The target is a putative pre-16S rRNA nuclease from Alphaproteobacteria: MENPVDLETLKSLHQRGKRLFGIDPGTKTIGIAVCDGGLSIATPYHTIRRTKYTADVIELARMVEIENVYGLVVGLPLNMDGSEGPRAQSSRAFIRNLRGKLDLPLALQDERLSTVTAHEAMSEAGVRYKKRMENIDAAAAAVILQTALDRMARL

The starting design is a helical minibinder of 80 residues: NDPEEEFERLERKAEGSGNPLKEFVVDLYKRLRRKLKGMSKKERRESLREFFRRFKKVFDDEDVKELLDEMQKIIEREIQ

Computed backbone of the complex, before any changes:
Amino acid sequence: MENPVDLETLKSLHQRGKRLFGIDPGTKTIGIAVCDGGLSIATPYHTIRRTKYTADVIELARMVEIENVYGLVVGLPLNMDGSEGPRAQSSRAFIRNLRGKLDLPLALQDERLSTVTAHEAMSEAGVRYKKRMENIDAAAAAVILQTALDRMARL
Amino acid sequence: NDPEEEFERLERKAEGSGNPLKEFVVDLYKRLRRKLKGMSKKERRESLREFFRRFKKVFDDEDVKELLDEMQKIIEREIQ
């Protein structure tokens, strides 16, 4: 079975107690959220400050092991008209770079409107502190993951 | 004291603060509150403590931490 998979497939692979990460892949940072082992509640987890894709993936893989993660939900920040812009292309590149290094089931989550708008608004309003920006990335990842969890609960 | 009224007051305060992190925290907390209603008392308490622990670890902004403490107090009274 090849990535990305749909949410139905990602849900069907779940074993009790195993978790998902939500991923908001940016150019300078990767926002990460985690859920509970019952796939109910997403919370912000960590923000990786990106250096090289290989180093970034190694750091992610360590956290996957620590948190008993079986799969990933990766944000796909489409333009409002449904086309792919630079951030969406970056998300797809991120997924390609995972191959052979972290081979977990992975689903895409469409980020239009709520996630993009919130992320942009927070960046513009709260640019004052680098720490605040890192918190925003992890918070955005939590929204991405929670949206996917809510959708999976309805399946 | 009415937990729903206390939460609504915190929500309005967060919206009026101009701090988008506070507004975002309130939204995630509303999602948590809905999920907790289907759990046993013990499970709710454990999930709540874990949620606030992780959130405080990620959000070390003093204003956000204060909001989280106020929200945690309301929920812990609600599930007593």

The site on the target combines a loop and strand running from Asp36 to Tyr45, a helical face bearing Ala139, Ala142 and Asp150, and a highly charged loop from Tyr129 to Asn135. All structures and binding outcomes here are computer predictions, not measurements.

## Trial 1: N19E+L21Q

N19E+L21Q comes out behind the starting design in the prediction. It adds a charge to a binder loop and makes a helix 2 position polar, but neither design docks reliably, so contacts cannot explain the loss.

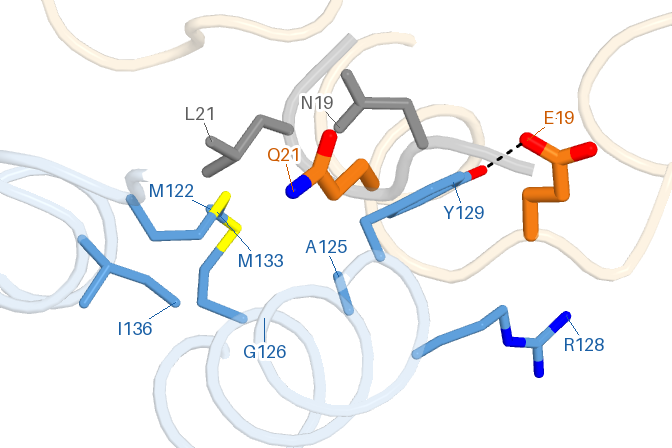
N19E+L21Q, with old side chains in gray, new ones in orange, and target residues including Met122, Tyr129 and Met133 in blue. Dashes in these pictures mark polar contacts in a single prediction; the text goes by what most predictions agree on, which may be fewer bonds.

## Trial 2: P20G

With P20G, computed binding goes down. Glycine may loosen the start of the binder's helix 2, although without a settled pose this is conjecture.

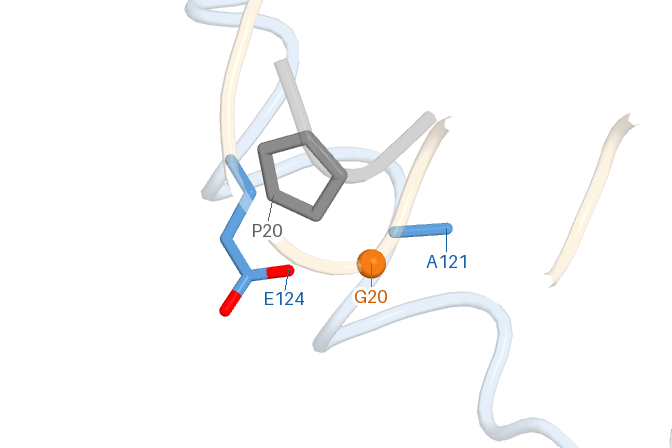
P20G near target Ala121 and Glu124, with the old binder laid onto the new pose.

## Trial 3: R31K+L32A

R31K+L32A leaves computed binding essentially unchanged. Binder Lys31 forms a salt bridge with target Asp150, and Ala32 rests against target Ile41. These contacts bring no clear advantage, and the starting design remains the running best.

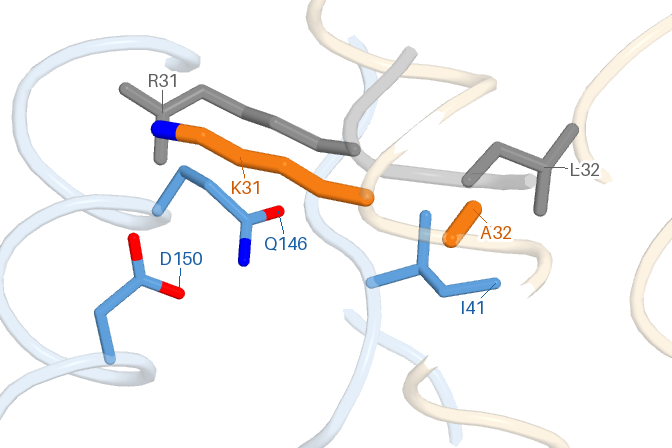
R31K+L32A with target Ile41, Gln146 and Asp150.

## Trial 4: L21I+R54V

L21I+R54V falls behind in the prediction. Both new side chains are beta-branched, which helices generally disfavor, but there is no dependable pose from which to judge either edit.

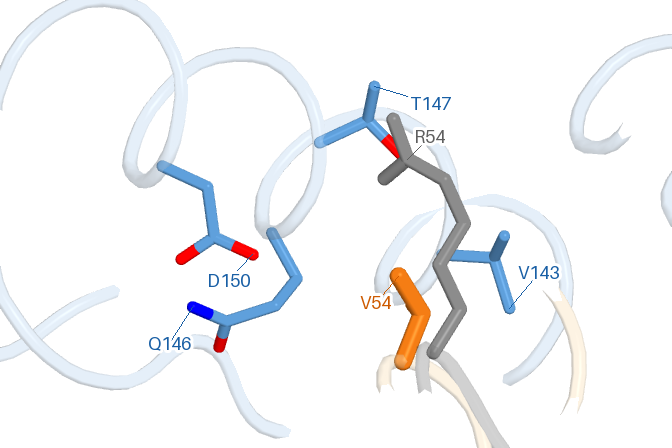
R54V near target Val143, Gln146, Thr147 and Asp150, with the old binder laid onto the new pose.

## Trial 5: D61S

Computed binding holds about level with D61S. The binder loop loses a negative charge, and the new serine only grazes target Arg132. The edit is not kept.

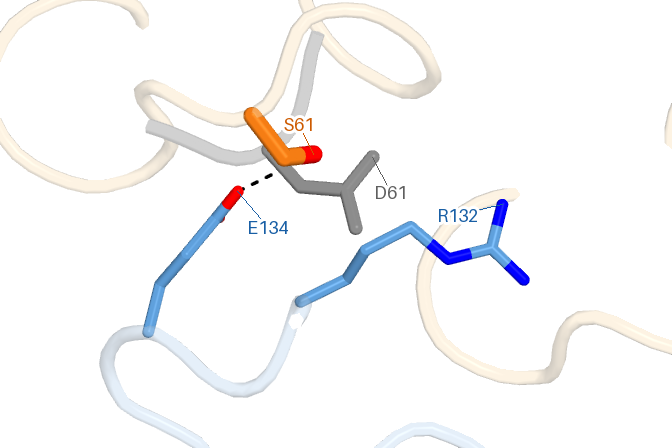
D61S with target Arg132 and Glu134.

## Trial 6: L28M+S47H

With L28M+S47H, the modelled interface improves. Where the starting design has no settled placement, binder Met28 now lightly brushes target Ala42 and Gln146, and His47 in helix 3 lies against target Asp36. Either the flexible methionine or the longer reach of histidine could be responsible, and both are carried forward.

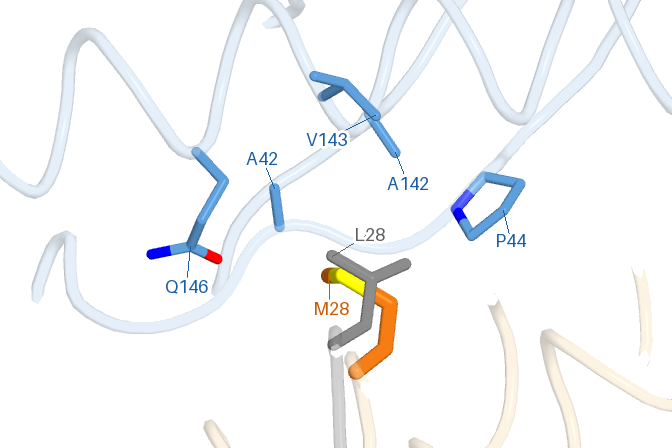
L28M with target Ala42, Pro44, Ala142, Val143 and Gln146.

## Trial 7: F55H

F55H comes out far ahead in the prediction and joins the running best. Binder His55 sits against target Thr43 and Pro44, just as the phenylalanine does, so the differences lie elsewhere. Binder Leu21, Phe24 and Met28 gain packing with target Ile136, Ala142 and Thr43 respectively, while binder His47 and Arg54 lose contacts. Removing the bulky phenyl ring plausibly lets helix 2 settle closer.

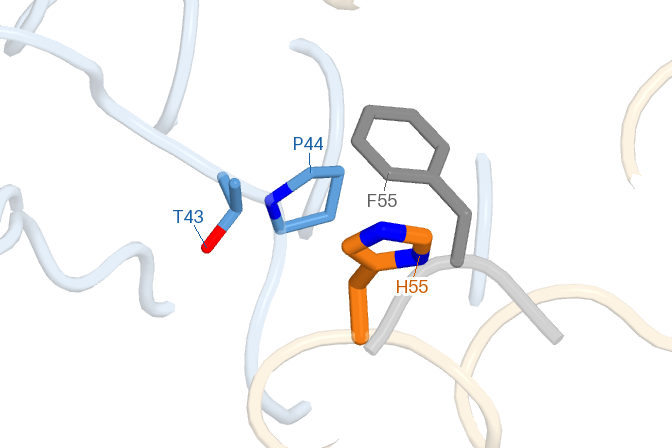
F55H with target Thr43 and Pro44.

## Trial 8: D60K

D60K sends computed binding sharply down. In the binder's loop, Asp60 hydrogen-bonds to target Asn135, whereas lysine only skims that residue and Glu134. Binder Arg53 also loses its salt bridge to target Glu67, which pairs with binder Arg54 instead. The lost hydrogen bond and this rearrangement may explain the cost in the present pose.

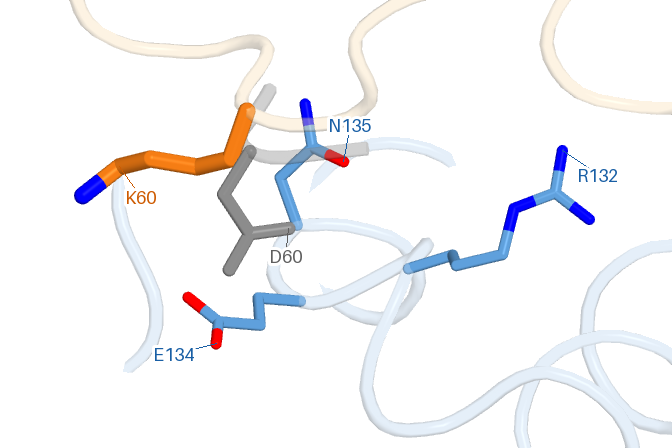
D60K with target Arg132, Glu134 and Asn135.

## Trial 9: L21S+L32A

L21S+L32A improves the modelled interface, and both edits are kept. Binder Leu21 packs against target Met122, Asn135 and Ile136, but serine has no lasting partner; Ala32 retains the leucine's contact with target Ile41. The pose shifts, bringing binder Met28 onto target Ala142, Arg31 into a hydrogen bond with target Thr147, and Lys35 into a salt bridge with target Asp150. Smaller side chains seem to permit a different seating, though neither edit is tested alone.

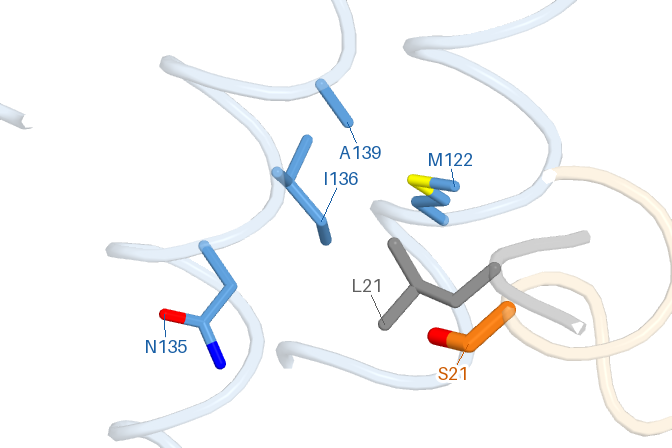
L21S with target Met122, Asn135, Ile136 and Ala139.

## Trial 10: M28F+D60W

Under M28F+D60W, the modelled interface deteriorates badly. Binder Phe28 reaches target Val143 as well as Ala142, and Trp60, replacing a now unengaged aspartate, scarcely meets target Asn135. Binder Phe24 loses target Met122, and Arg31 loses its bond to target Thr147. Added bulk at either position may disturb the surrounding fit.

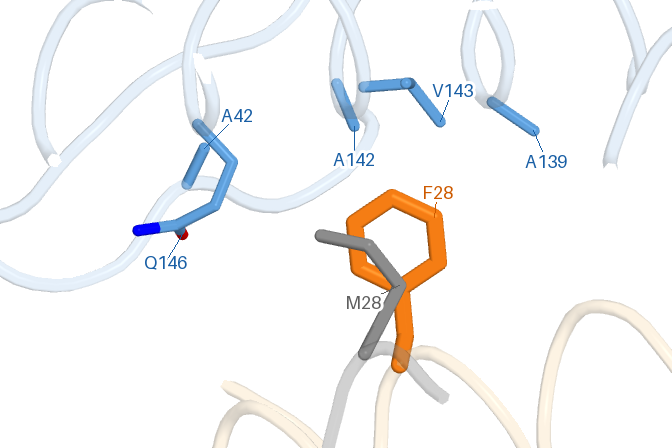
M28F with target Ala42, Ala139, Ala142, Val143 and Gln146.

## Trial 11: R34E+H55M

R34E+H55M roughly ties with the running best in the prediction and is not adopted. Binder position 34 has no persistent target contact with either charge. Met55 keeps target Pro44 but gives up Thr43, which binder Phe51 picks up. This suggests that the benefit of His55 owes more to replacing phenylalanine than to chemistry unique to histidine.

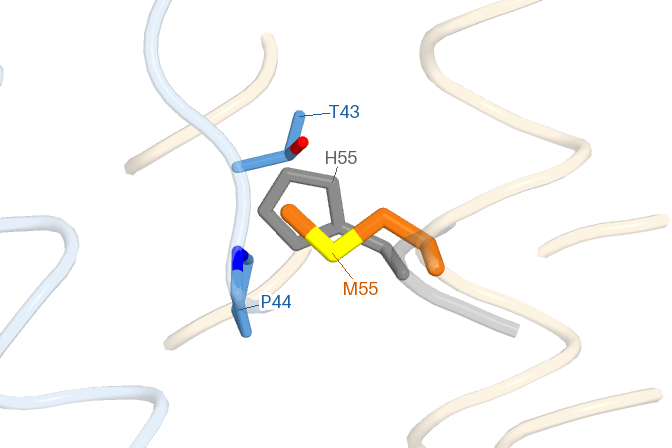
H55M with target Thr43 and Pro44.

## Trial 12: P20Q+D60K

Computed binding goes up with P20Q+D60K, which becomes the running best. Binder Pro20 simply leans on target Ala125. Gln20 instead hydrogen-bonds to the backbone of target Met122 and Met133 and packs along Tyr129, Arg132 and Met133. The binder's main chain also bonds to the target's, Gln20 with Lys131 and Gly18 with Lys130 and Lys131. Unlike proline, glutamine offers a backbone NH and a side-chain amide, which probably suits this loop.

Binder Lys60 gains a backbone hydrogen bond to target Glu134. In contrast to trial 8, the aspartate it replaces has no bond to lose, which may make D60K tolerable here, but its separate effect is unknown.

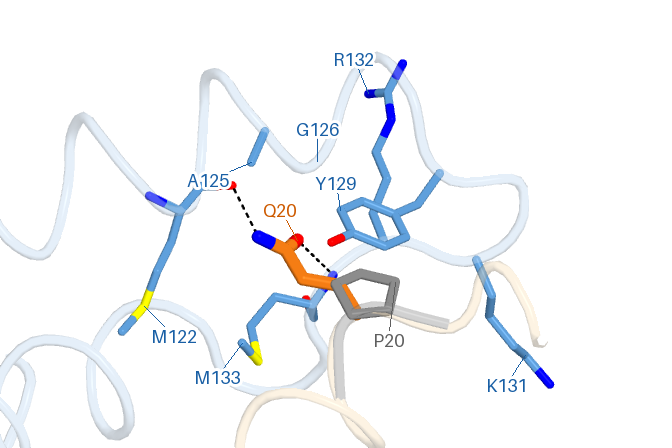
P20Q near target Met122, Tyr129, Lys131 and Met133, with the old binder laid onto the new pose.

## Trial 13: D61F

D61F comes out far behind in the prediction. Binder Asp61 makes a salt bridge with target Lys131 and a backbone hydrogen bond to Glu134, despite that residue's like charge. With phenylalanine, the binder no longer docks reliably. A large hydrophobic ring probably suits these charged surroundings poorly; the neutral D61S result involves a small polar residue and predates this pose.

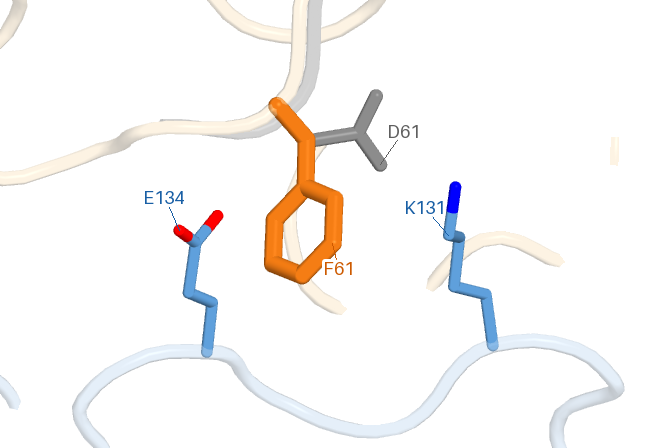
D61F near target Lys131 and Glu134, with the variant laid onto the earlier design's pose.

## Trial 14: E50Y

With E50Y, computed binding drops steeply. Binder Glu50 has no stable partner, while tyrosine hydrogen-bonds to target Arg19 and lies against Asp36. However, binder Lys35 loses its packing with target Ile41, and Arg54 moves from target Val34 to Tyr45. These shifts, or the lost negative charge, may outweigh the new contacts.

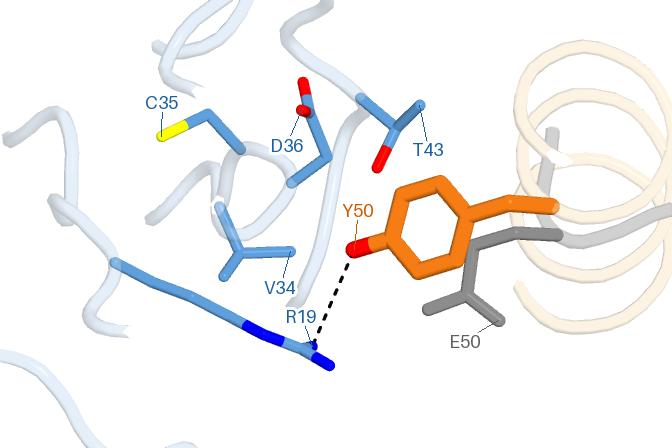
E50Y with target Arg19, Val34, Asp36 and Thr43.

## Trial 15: N19Y+H47Y

N19Y+H47Y makes the modelled interface deteriorate severely. In the running best, binder Asn19 rests on target Lys131, while His47 hydrogen-bonds to target Asp36 and packs against it and Ile41. The variant has no trustworthy pose. Tyrosine may be too large at either position, but the effects cannot be separated.

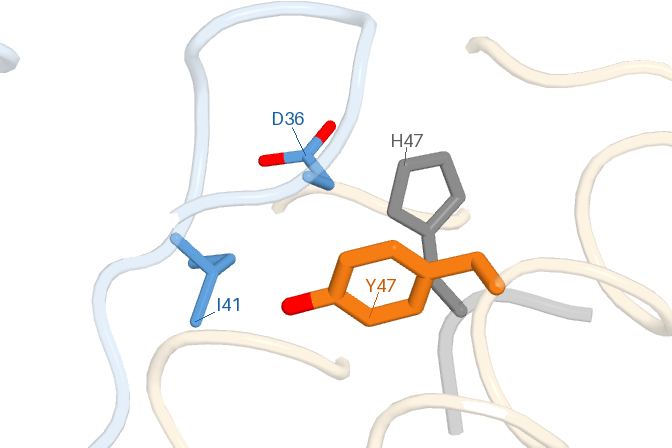
H47Y with target Asp36 and Ile41.

## Trial 16: M28W+V58S

The prediction puts M28W+V58S far behind. Beforehand, binder Met28 meets target Ala142, and Val58 nestles among target Pro44, Tyr45 and Asn135; afterward, the binder's placement is uncertain. Tryptophan may crowd the helical face, serine may remove useful hydrophobic packing, or both.

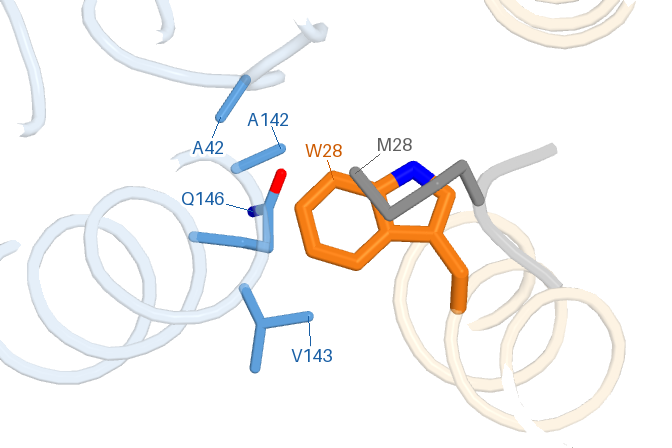
M28W with target Ala42, Ala142, Val143 and Gln146.

## Trial 17: K35S

K35S makes little difference to computed binding, and lysine stays. Binder Lys35 lies across target Ser40 and Ile41 and pairs with Asp150. Serine keeps only the contact with Ser40, adding a hydrogen bond to its backbone. The salt bridge therefore appears replaceable.

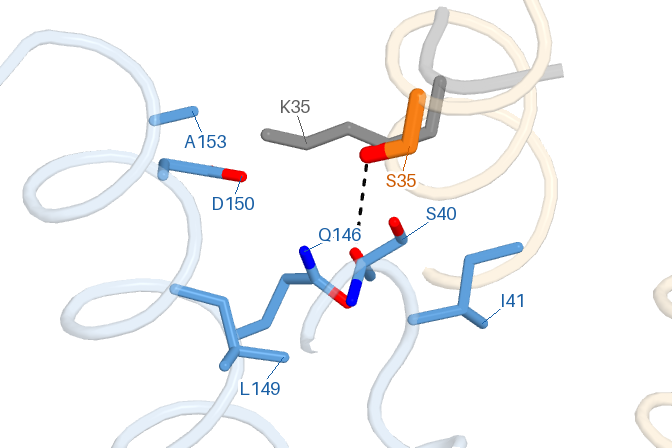
K35S with target Ser40, Ile41 and Asp150.

## Trial 18: E23D+K35I

E23D+K35I takes computed binding far down, leaving no well-defined pose. Binder Glu23 hydrogen-bonds to and packs against target Tyr129, which the shorter aspartate may fail to reach. At binder position 35, isoleucine can supply neither lysine's salt bridge nor serine's side-chain hydrogen bond. Either edit could account for the loss.

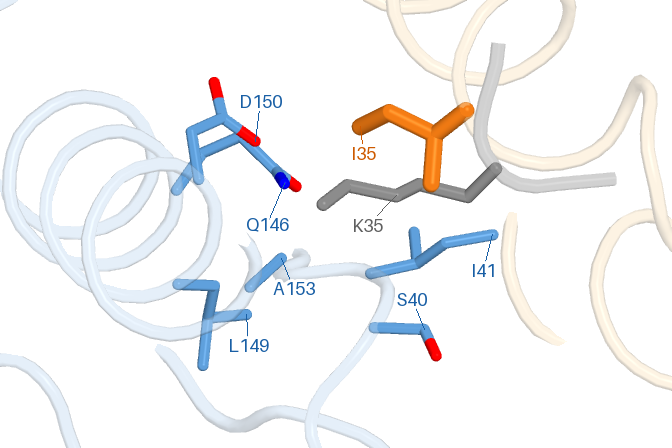
K35I with target Ser40, Ile41 and Asp150.

## The resulting design

The overall best is the design from trial 12, which carries P20Q+L21S+L28M+L32A+S47H+F55H+D60K. It has a confidently modelled interface and comes out far ahead of the start in the prediction.

Its sequence is: NDPEEEFERLERKAEGSGNQSKEFVVDMYKRARRKLKGMSKKERREHLREFFRRHKKVFKDEDVKELLDEMQKIIEREIQ

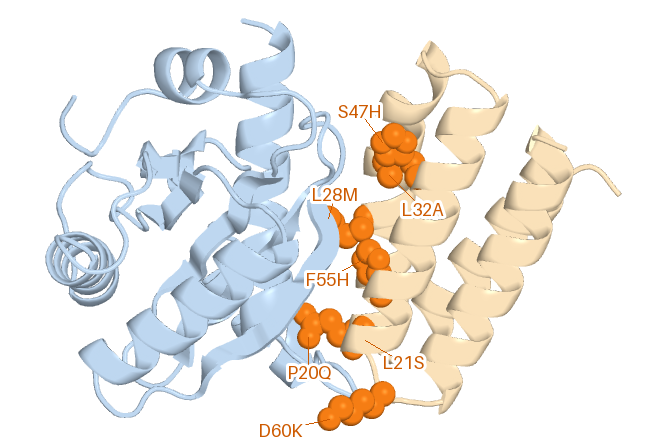
The whole final complex, with the target in pale blue, the binder in pale orange, and side chains that differ from the start as orange spheres.

The predictions favor a binder that meets the target's charged loop with polar groups. Binder Gly18 and Gln20 bond to its backbone, Glu23 reaches target Tyr129, and Asp61 pairs with target Lys131. Nearby, they favor a hydrophobic center, with binder Phe24 against target Pro44, Met122, Met133 and Ala139, a flexible Met28 on target Ala142, and a compact Val58 by target Pro44 and Tyr45. Along the target's Asp36 to Pro44 stretch, the favored design has a hydrogen-bonding histidine at 47, a small residue at 32 and a polar one at 35. The clearest single-edit gain is histidine over phenylalanine at binder position 55, where methionine also seems acceptable.

The main thing to avoid is added aromatic bulk. On the binder it is disfavored by itself at positions 50 and 61, and as part of paired edits at 19, 28, 47 and 60, even in cases where the new ring makes contacts of its own.